# Side-chain swaps in a minibinder against a Vibrio ADP-ribosyltransferase domain-containing protein

The target is an ADP-ribosyltransferase domain-containing protein from Vibrio.

Target sequence: KILKSDIKFLSGNMPKLVKDAAKAFYTPSEIDITTMRGCGMTEEGITALLEGMDKQTTYKVSQFFSTTSNEIIANNFSEKHSGYGKTKVLFKVKGNSSSPVIVKNGLQFGDNERERLYSPHAHFVVTHASKSGATFHFTLQEVSKTNNAEVLPH

Starting binder sequence: SNGANLTPEEREEIRQMAEDLMREFDRLLEELDRVEAAIYQANGEEARRLEARARELLPFMKGFFIVYRELMKMLQ

In silico complex, binder last:
């Protein structure tokens, strides 16, 4: 939550806030960890992922890819972003190059929502897919970068 | 308080800060794209140097991205 007093703090401290966020802990994990991402996807996007799993397609994300270690938060996002032609999707994301988000925000400091960000162009393959009720579940495993990665479908 | 209480001047200041941050992010993203393309074609020592440059860029990009996202929340 953003308080009105934060505006004055931000305007007077912008370069320091960016520097602190830059330093605020970009430390890749030493072993694979599992985080989750909830979203809604079109039928076309889901079909593309299923076909990509069969073909062992390498995908890349185009900007920072937000995940969480909190399953409840991921589920809430999948529900929030589904409907109106989009199906609930839960990703299980396994990798070792995410970093935690630590941003001072009002009186909150530290790991907000247990969020971890993968950097732009992190590469993944789909290693598992299933459907439980109306929800599709995909597992993304981080892999080494290649020159033939496709953008992760929506 | 919430974003409904911001004056037009305050909202414009936040918007300008957000635009400035995204401009810097885009500049770094362009360099990251070039570095990563070069890594693919590089041999061992050159590849390690380019990988180090990419690691140098990423924390700043993360900083710009995170602060940008917080500013956009204030405009909600």
């Amino acid at each position: 939550k953003i308080l009105k007093s934060d505006i004055k703090f931000l305007s007077g401290n912008m370069p320091k806030l960016v520097k602190d966020a830059a330093k605020a802990f970009y430390t890749p994990s030493e072993i694979d960890i599992t985080t989750m991402r909830g979203c809604g996807m079109t039928e076309e996007g889901i079909t593309a992922l299923l076909e990509g799993m069969d073909k062992q397609t390498t995908y890349k994300v185009s900007q920072f890819f937000s995940t969480t270690s909190n399953e409840i938060i991921a589920n809430n996002f999948s529900e929030k972003h589904s409907g109106y032609g989009k199906t609930k999707v839960l990703f299980k994301v396994k990798g070792n190059s995410s970093s935690p988000v630590i941003v001072k925000n009002g009186l909150q400091f530290g790991d907000n929502e247990r969020e971890r960000l993968y950097s732009p162009h992190a590469h993944f393959v789909v290693t598992h897919a299933s459907k439980s009720g109306a929800t599709f579940h995909f597992t993304l495993q981080e892999v080494s970068k290649t020159n033939n990665a496709e953008v992760l479908p929506h | 308080s919430n974003g409904a209480n911001l004056t037009p001047e305050e909202r414009e200041e936040i918007r300008q800060m957000a635009e400035d941050l995204m401009r810097e992010f885009d500049r770094l993203l362009e360099e990251l794209d070039r570095v990563e393309a070069a890594i693919y074609q590089a041999n061992g020592e050159e590849a390690r140097r380019l990988e180090a440059r990419a690691r140098e860029l990423l924390p700043f990009m993360k900083g710009f991205f995170i602060v940008y996202r917080e500013l956009m929340k204030m405009l909600q």

All structures and outcomes here are computed predictions about the binding interface, not measurements.

1. Problem: The starting binder is the first template, the design to beat. Is Y40F/F64Y harmful or helpful? Solution: Helpful, by prediction. On binder helix 1, F40 keeps the tyrosine's contacts with target T146 and N147 and adds target K145. On helix 2, Y64 rests against target V18 as the phenylalanine does, and elsewhere binder D33 gains a hydrogen bond to target H121. Shedding a hydroxyl may let ring 40 settle along the lysine's carbon chain, though neither swap is tested alone. This candidate becomes the template.

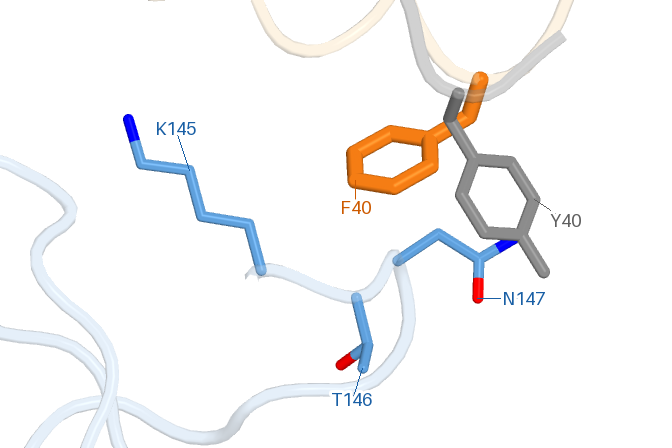
Y40F beside target K145, T146 and N147, with the old side chain gray, the new one orange and the target's residues blue. Throughout, dashed lines are the polar contacts of just the one model drawn; the text goes by what most predictions agree on, which may be fewer bonds.

2. Problem: Imagine a binder that differs from the template only by F65Q/V67F. How would its affinity compare? Solution: Its predicted affinity is far lower. In the template's helix 2, F65 lies against target F64 and L117, and V67 against target M14 and V18. The candidate has no reliable placement, so its contacts are unknown. A polar glutamine may suit the first greasy patch poorly, or a phenyl ring may crowd the second. The template stays.

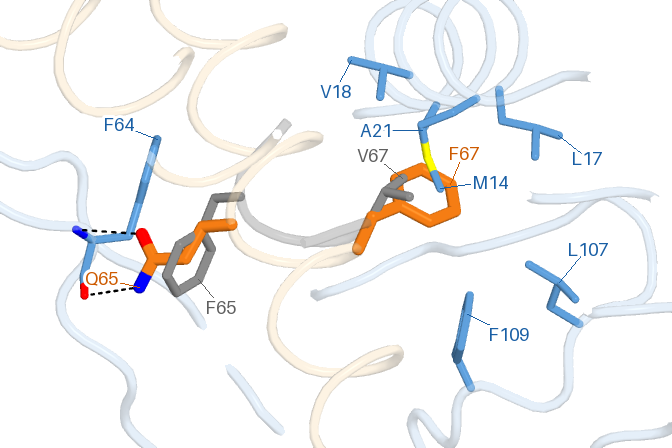
F65Q and V67F among target residues including M14, V18 and F64.

3. Problem: True or false: E70I/M74H is predicted to bind less tightly than the template. Solution: False; predicted binding is roughly equal. On helix 2, I70 touches target F109 just as the glutamate does. H74 keeps the methionine's contact with target I2 and trades target L10 for F109. This end of the helix seems to tolerate changes in polarity, unless the two effects cancel. Neither swap is kept.

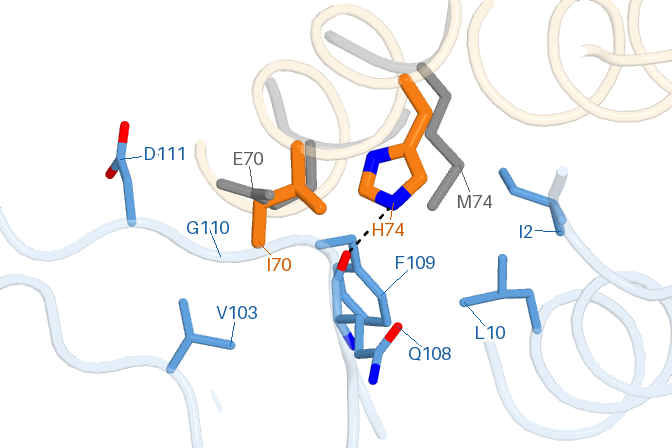
E70I and M74H near target I2, L10 and F109.

4. Problem: How does K62I/L71M fare against the template? Solution: It is predicted to fare far worse. On the template's helix 2, K62 lies along target F64 and L117 and hydrogen-bonds to target S99 and the P100 backbone, while L71 touches target L10. The candidate cannot be placed with confidence. Isoleucine has neither lysine's reach nor its amino group, which makes K62I the likelier cause, though L71M may contribute. Both are dropped.

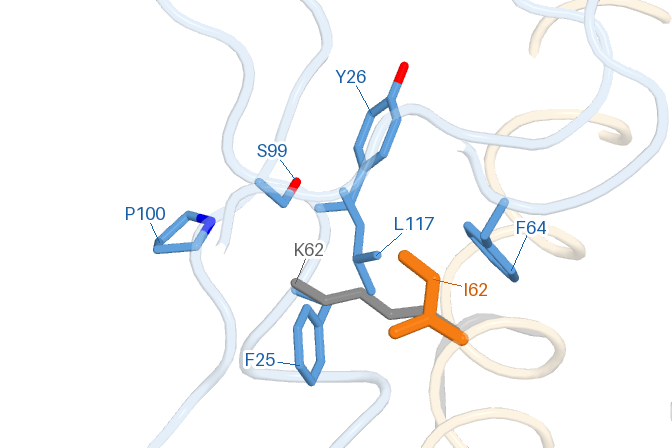
K62I among target residues including F64, S99, P100 and L117.

5. Problem: Is E10Q/F65I/E70T harmful or helpful? Solution: Very harmful, the prediction suggests. In the template, E10 on helix 1 meets target K4 and I7, F65 covers target F64 and L117, and E70 touches target F109. No dependable bound arrangement emerges for the candidate. Isoleucine is still hydrophobic, so position 65 may need the size or flat face of a ring. However, the lost charge near target K4, or two β-branched residues in one helix, could also matter. The template stands.

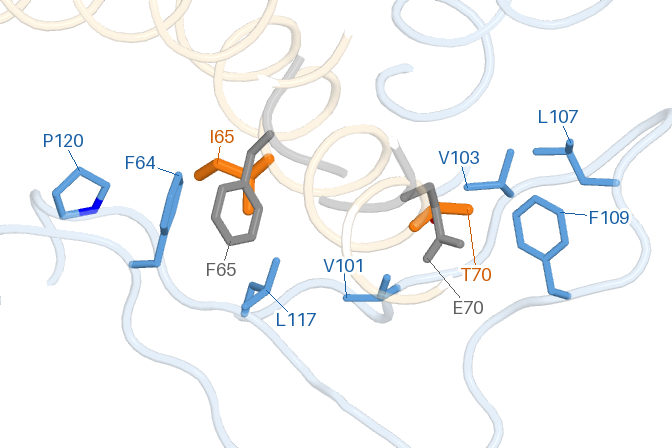
F65I and E70T near target F64, F109 and L117.

6. Problem: Suppose the template carries L6F/P59D and nothing else new. How would its affinity compare? Solution: Expected affinity is lower. In the binder's opening loop, F6 makes fuller contact with target I2 and I7, which the leucine only grazes. On helix 2, D59 just brushes target A22, like the proline. Binder K62, although unchanged, loses its hydrogen bonds to target S99 and P100 and its contact with target L117. That indirect loss plausibly outweighs the gain in the loop, and the candidate is set aside.

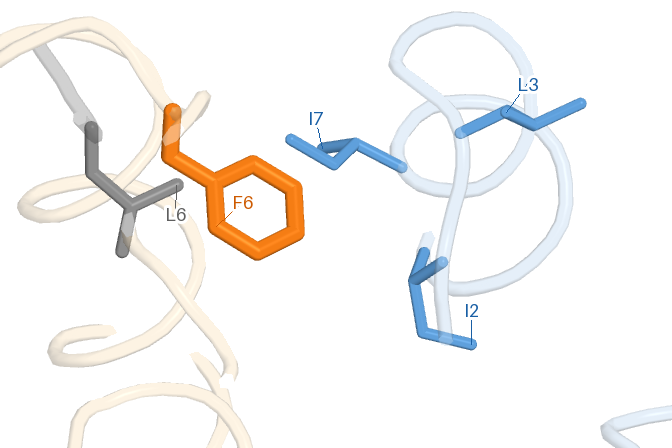
L6F beside target I2, L3 and I7.

7. Problem: True or false: L29H/M61L/E70M has weaker modelled binding than the template. Solution: False; it is predicted to bind more tightly. On helix 1, H29 keeps the leucine's contact with target P120 and adds a hydrogen bond to the target S62 backbone, which a leucine side chain cannot make. On helix 2, L61 takes the methionine's place against target F64, and M70 reaches target V103 as well as F109. Binder L32 gains target P120 and H121, and binder L71 gains target M14. In exchange, binder E36 loses its hydrogen bond to target H121, and binder K62 parts from target L117. The histidine's bond is an attractive explanation, but the swaps share the credit. This is the new template.

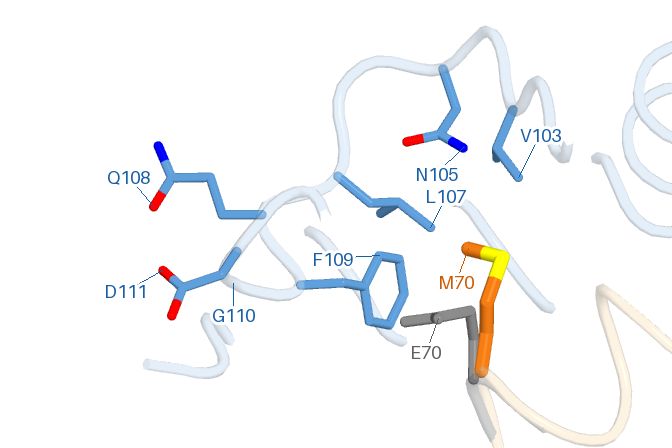
E70M among target residues including V103, L107 and F109.

8. Problem: Briefly, how does H29L/K73R fare beside the template? Solution: Far worse, as computed. L29 still touches target P120 but gives up the bond to target S62. On helix 2, K73 only skims target F109, and R73 finds no lasting partner. Binder L32 leaves target P120 and H121, and binder K62 loses its bond to target S99, although binder E36 regains its bond to target H121. This supports a role for H29 without clearing K73R of blame. The template is unchanged.

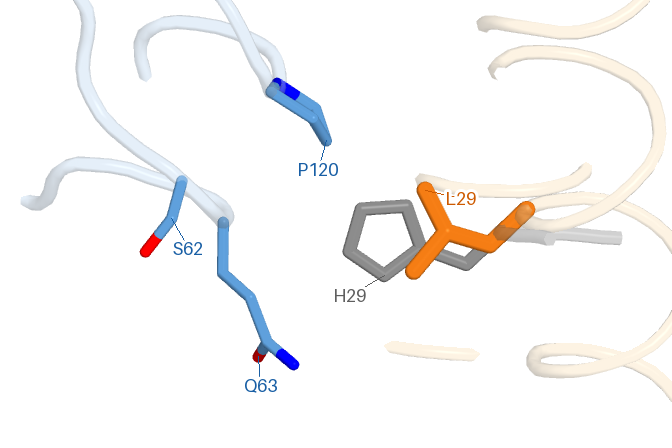
H29L beside target S62, Q63 and P120.

9. Problem: Does F40R/L61Q/M70F harm or help? Solution: It greatly harms predicted binding. R40 hydrogen-bonds to target N147 but loses the ring's contacts with target K145 and T146. Q61 remains against target F64, now setting a polar amide beside that ring. F70 keeps target F109 and exchanges V103 for I2, L10 and L107. Elsewhere, binder H29 loses its bond to target S62, and binder L71 leaves target M14. A wider reach at position 70 apparently cannot offset these losses, and no swap is retained.

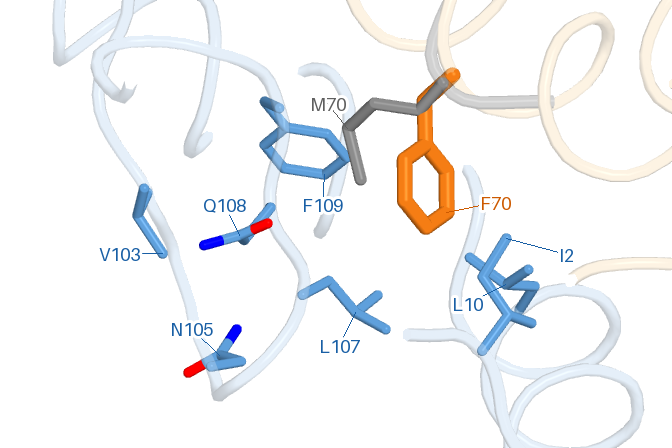
M70F among target residues including I2, L10, L107 and F109.

10. Problem: Picture the template altered only by K62N/F65A. How would its affinity compare? Solution: Modelled affinity is far lower. The template's K62 and F65 both lean on target F64, with the lysine also bonding to target S99 and P100 and the ring also meeting target L117. The candidate's position on the target is too uncertain to read. Asparagine is probably too short to replace those bonds, and alanine leaves most of the ring's space empty; either might be enough. The template stays.

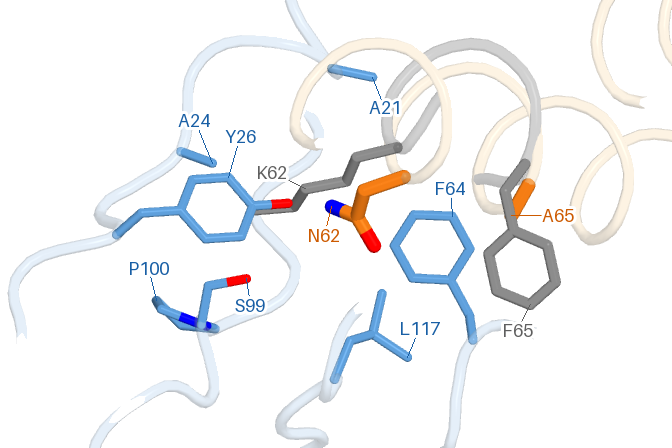
K62N and F65A, laid onto the template's pose, near target F64, S99, P100 and L117.

11. Problem: True or false: F25S/E36L/G63L is expected to bind less tightly than the template. Solution: True, and the predicted drop is large. On the template's helix 1, F25 meets target F64, while E36 touches target H121 and forms a salt bridge with target K145. On helix 2, G63 lightly brushes target V18, A21 and A22. The candidate yields no trustworthy complex, leaving three plausible causes: serine removes a ring, leucine at 36 removes a charge pair, and leucine at 63 may collide with the target helix. None is carried forward.

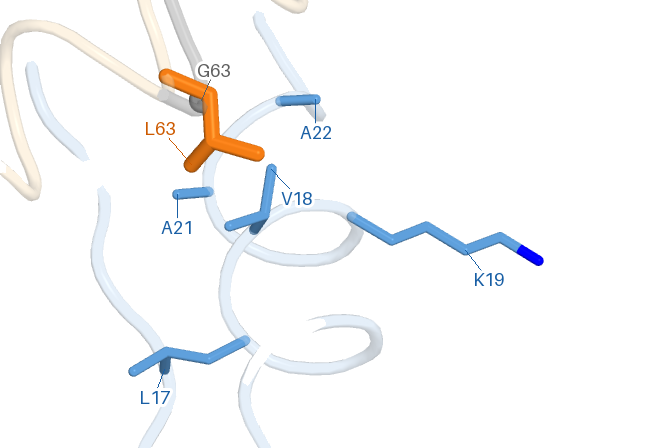
G63L, laid onto the template's pose, near target V18, A21 and A22.

12. Problem: How, in short, does H29L/K62F compare with the template? Solution: It fares worse in the prediction. L29 touches target Q63 in place of P120 and loses the bond to S62. F62 spreads across target Y26, F64, S99, L117 and S119 but cannot make the lysine's hydrogen bonds. Binder L58 and P59 gain target Y26, while binder L32 and E36 lose target H121. Broader nonpolar contact seems a poor substitute for well-placed polar groups here, and the template holds.

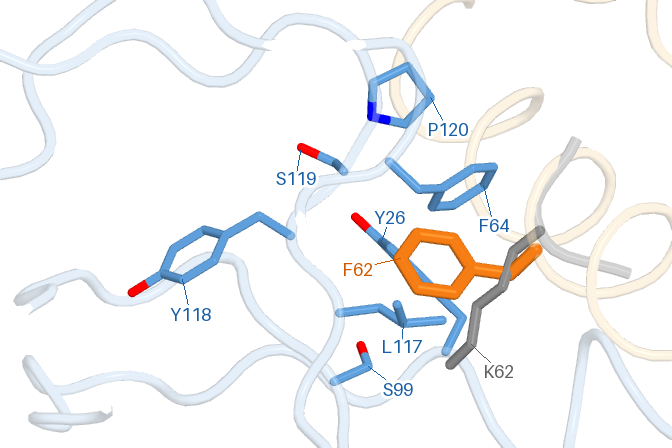
K62F among target residues including Y26, F64, S99, L117 and S119.

13. Problem: Is H29Q/V67M harmful or helpful? Solution: Harmful, going by the prediction. Q29 stays beside target P120 but, although polar, does not reproduce the bond to target S62. M67 meets the same target M14, L17 and V18 as the valine. Binder M17 loses target M14, and binder L32 again leaves target P120 and H121. Histidine's particular geometry may matter, or the longer residue at 67 may disturb its neighbours. Both swaps are discarded.

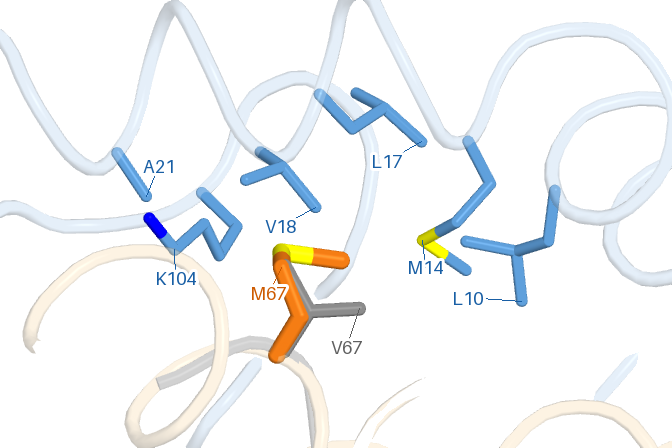
V67M among target residues including M14, L17 and V18.

14. Problem: Imagine a candidate that departs from the template only by F25Y/M70E. How would its affinity compare? Solution: Its predicted affinity is higher. Y25 keeps a ring against target F64, and its hydroxyl adds a hydrogen bond to target Q63. E70 retains the methionine's contact with target F109 but gives up V103. The added bond is the likelier benefit, although the swaps are not separated, and methionine at 70 appears dispensable. This candidate takes over as the template.

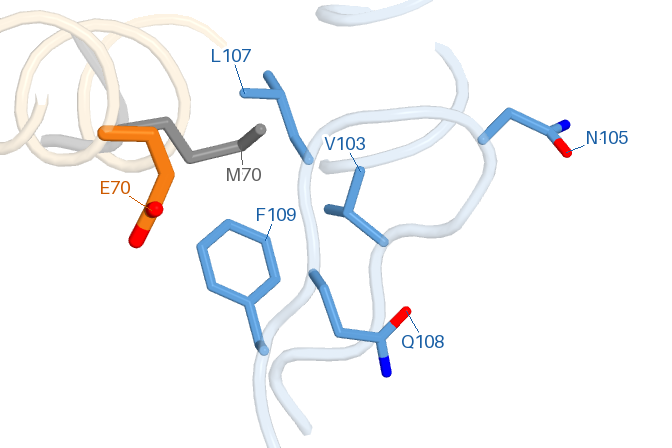
M70E near target V103, L107 and F109.

15. Problem: True or false: L61W/Y64L has weaker computed binding than the template. Solution: True; it is predicted to be far weaker. W61 keeps the leucine's contact with target F64 and extends to target P120 and H121, while L64 touches target V18 as the tyrosine does. Binder H29 loses both its bond to target S62 and its contact with target P120. The bulky indole may displace the histidine, though losing the ring at binder position 64 could also be costly. The template remains.

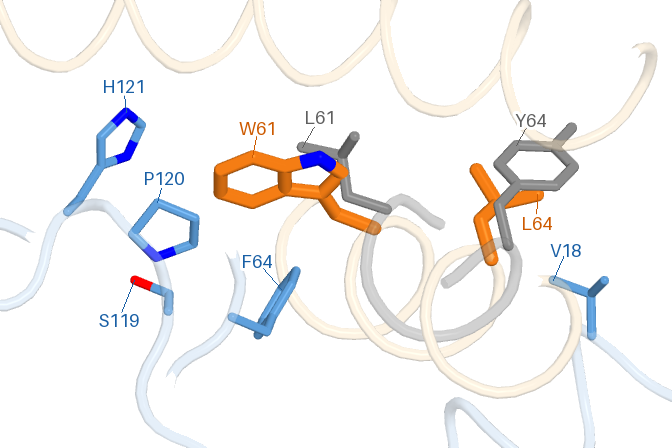
L61W and Y64L near target V18, F64, P120 and H121.

16. Problem: How does F40I/F65K fare against the template? Solution: It is expected to fare far worse. The template's F40 lies along target K145, T146 and N147, and its F65 against target F64 and L117. The candidate finds no convincing placement. Lysine would bring a charge into a hydrophobic patch, and every candidate that replaces binder F65 falls similarly, though always with other swaps present. Neither swap is adopted.

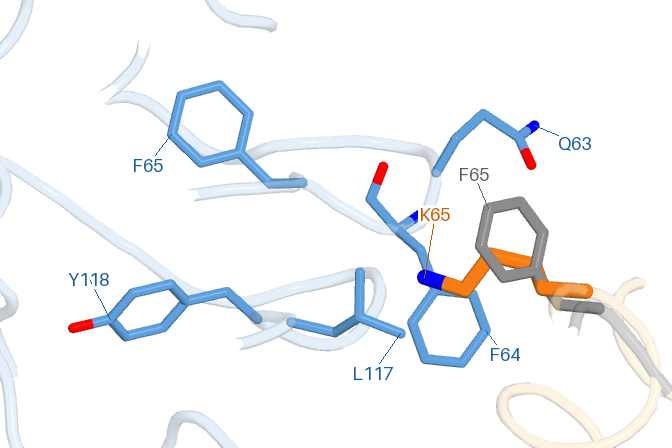
F65K, laid onto the template's pose, near target Q63, F64 and L117.

The best design overall is candidate 14. It carries F25Y/L29H/Y40F/M61L/F64Y, ranks far above the start in predicted binding, and has a confidently modelled interface.

Final binder sequence: SNGANLTPEEREEIRQMAEDLMREYDRLHEELDRVEAAIFQANGEEARRLEARARELLPFLKGYFIVYRELMKMLQ

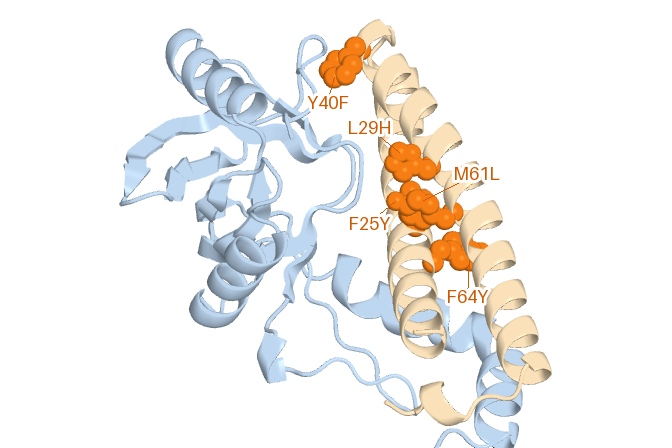
The whole final complex, with the target pale blue, the binder pale orange and the side chains that differ from the start as orange spheres.

The predictions favor a binder that surrounds target F64 with a phenyl ring at 65, a moderate-sized hydrophobic residue such as leucine at 61, a tyrosine ring at 25 and the carbon chain of lysine at 62. Around that centre they favor specific polar links: binder K62 to target S99 and P100, binder H29 to target S62, binder Y25 to target Q63, and binder D33 to target H121. The best design also keeps salt bridges from binder E36 and R69 to target K145 and E115, respectively.

Farther out, the favored binder has a phenylalanine at 40 along the target's K145 loop, and compact G63 and V67 facing the target helix around V18. Binder position 70 appears more forgiving. Since the swaps always come in groups, the cautions are inferences: avoid replacing binder F65, trading the hydrogen bonds of binder K62 or H29 for nonpolar contact, or adding bulk at binder positions 61, 63 and 67.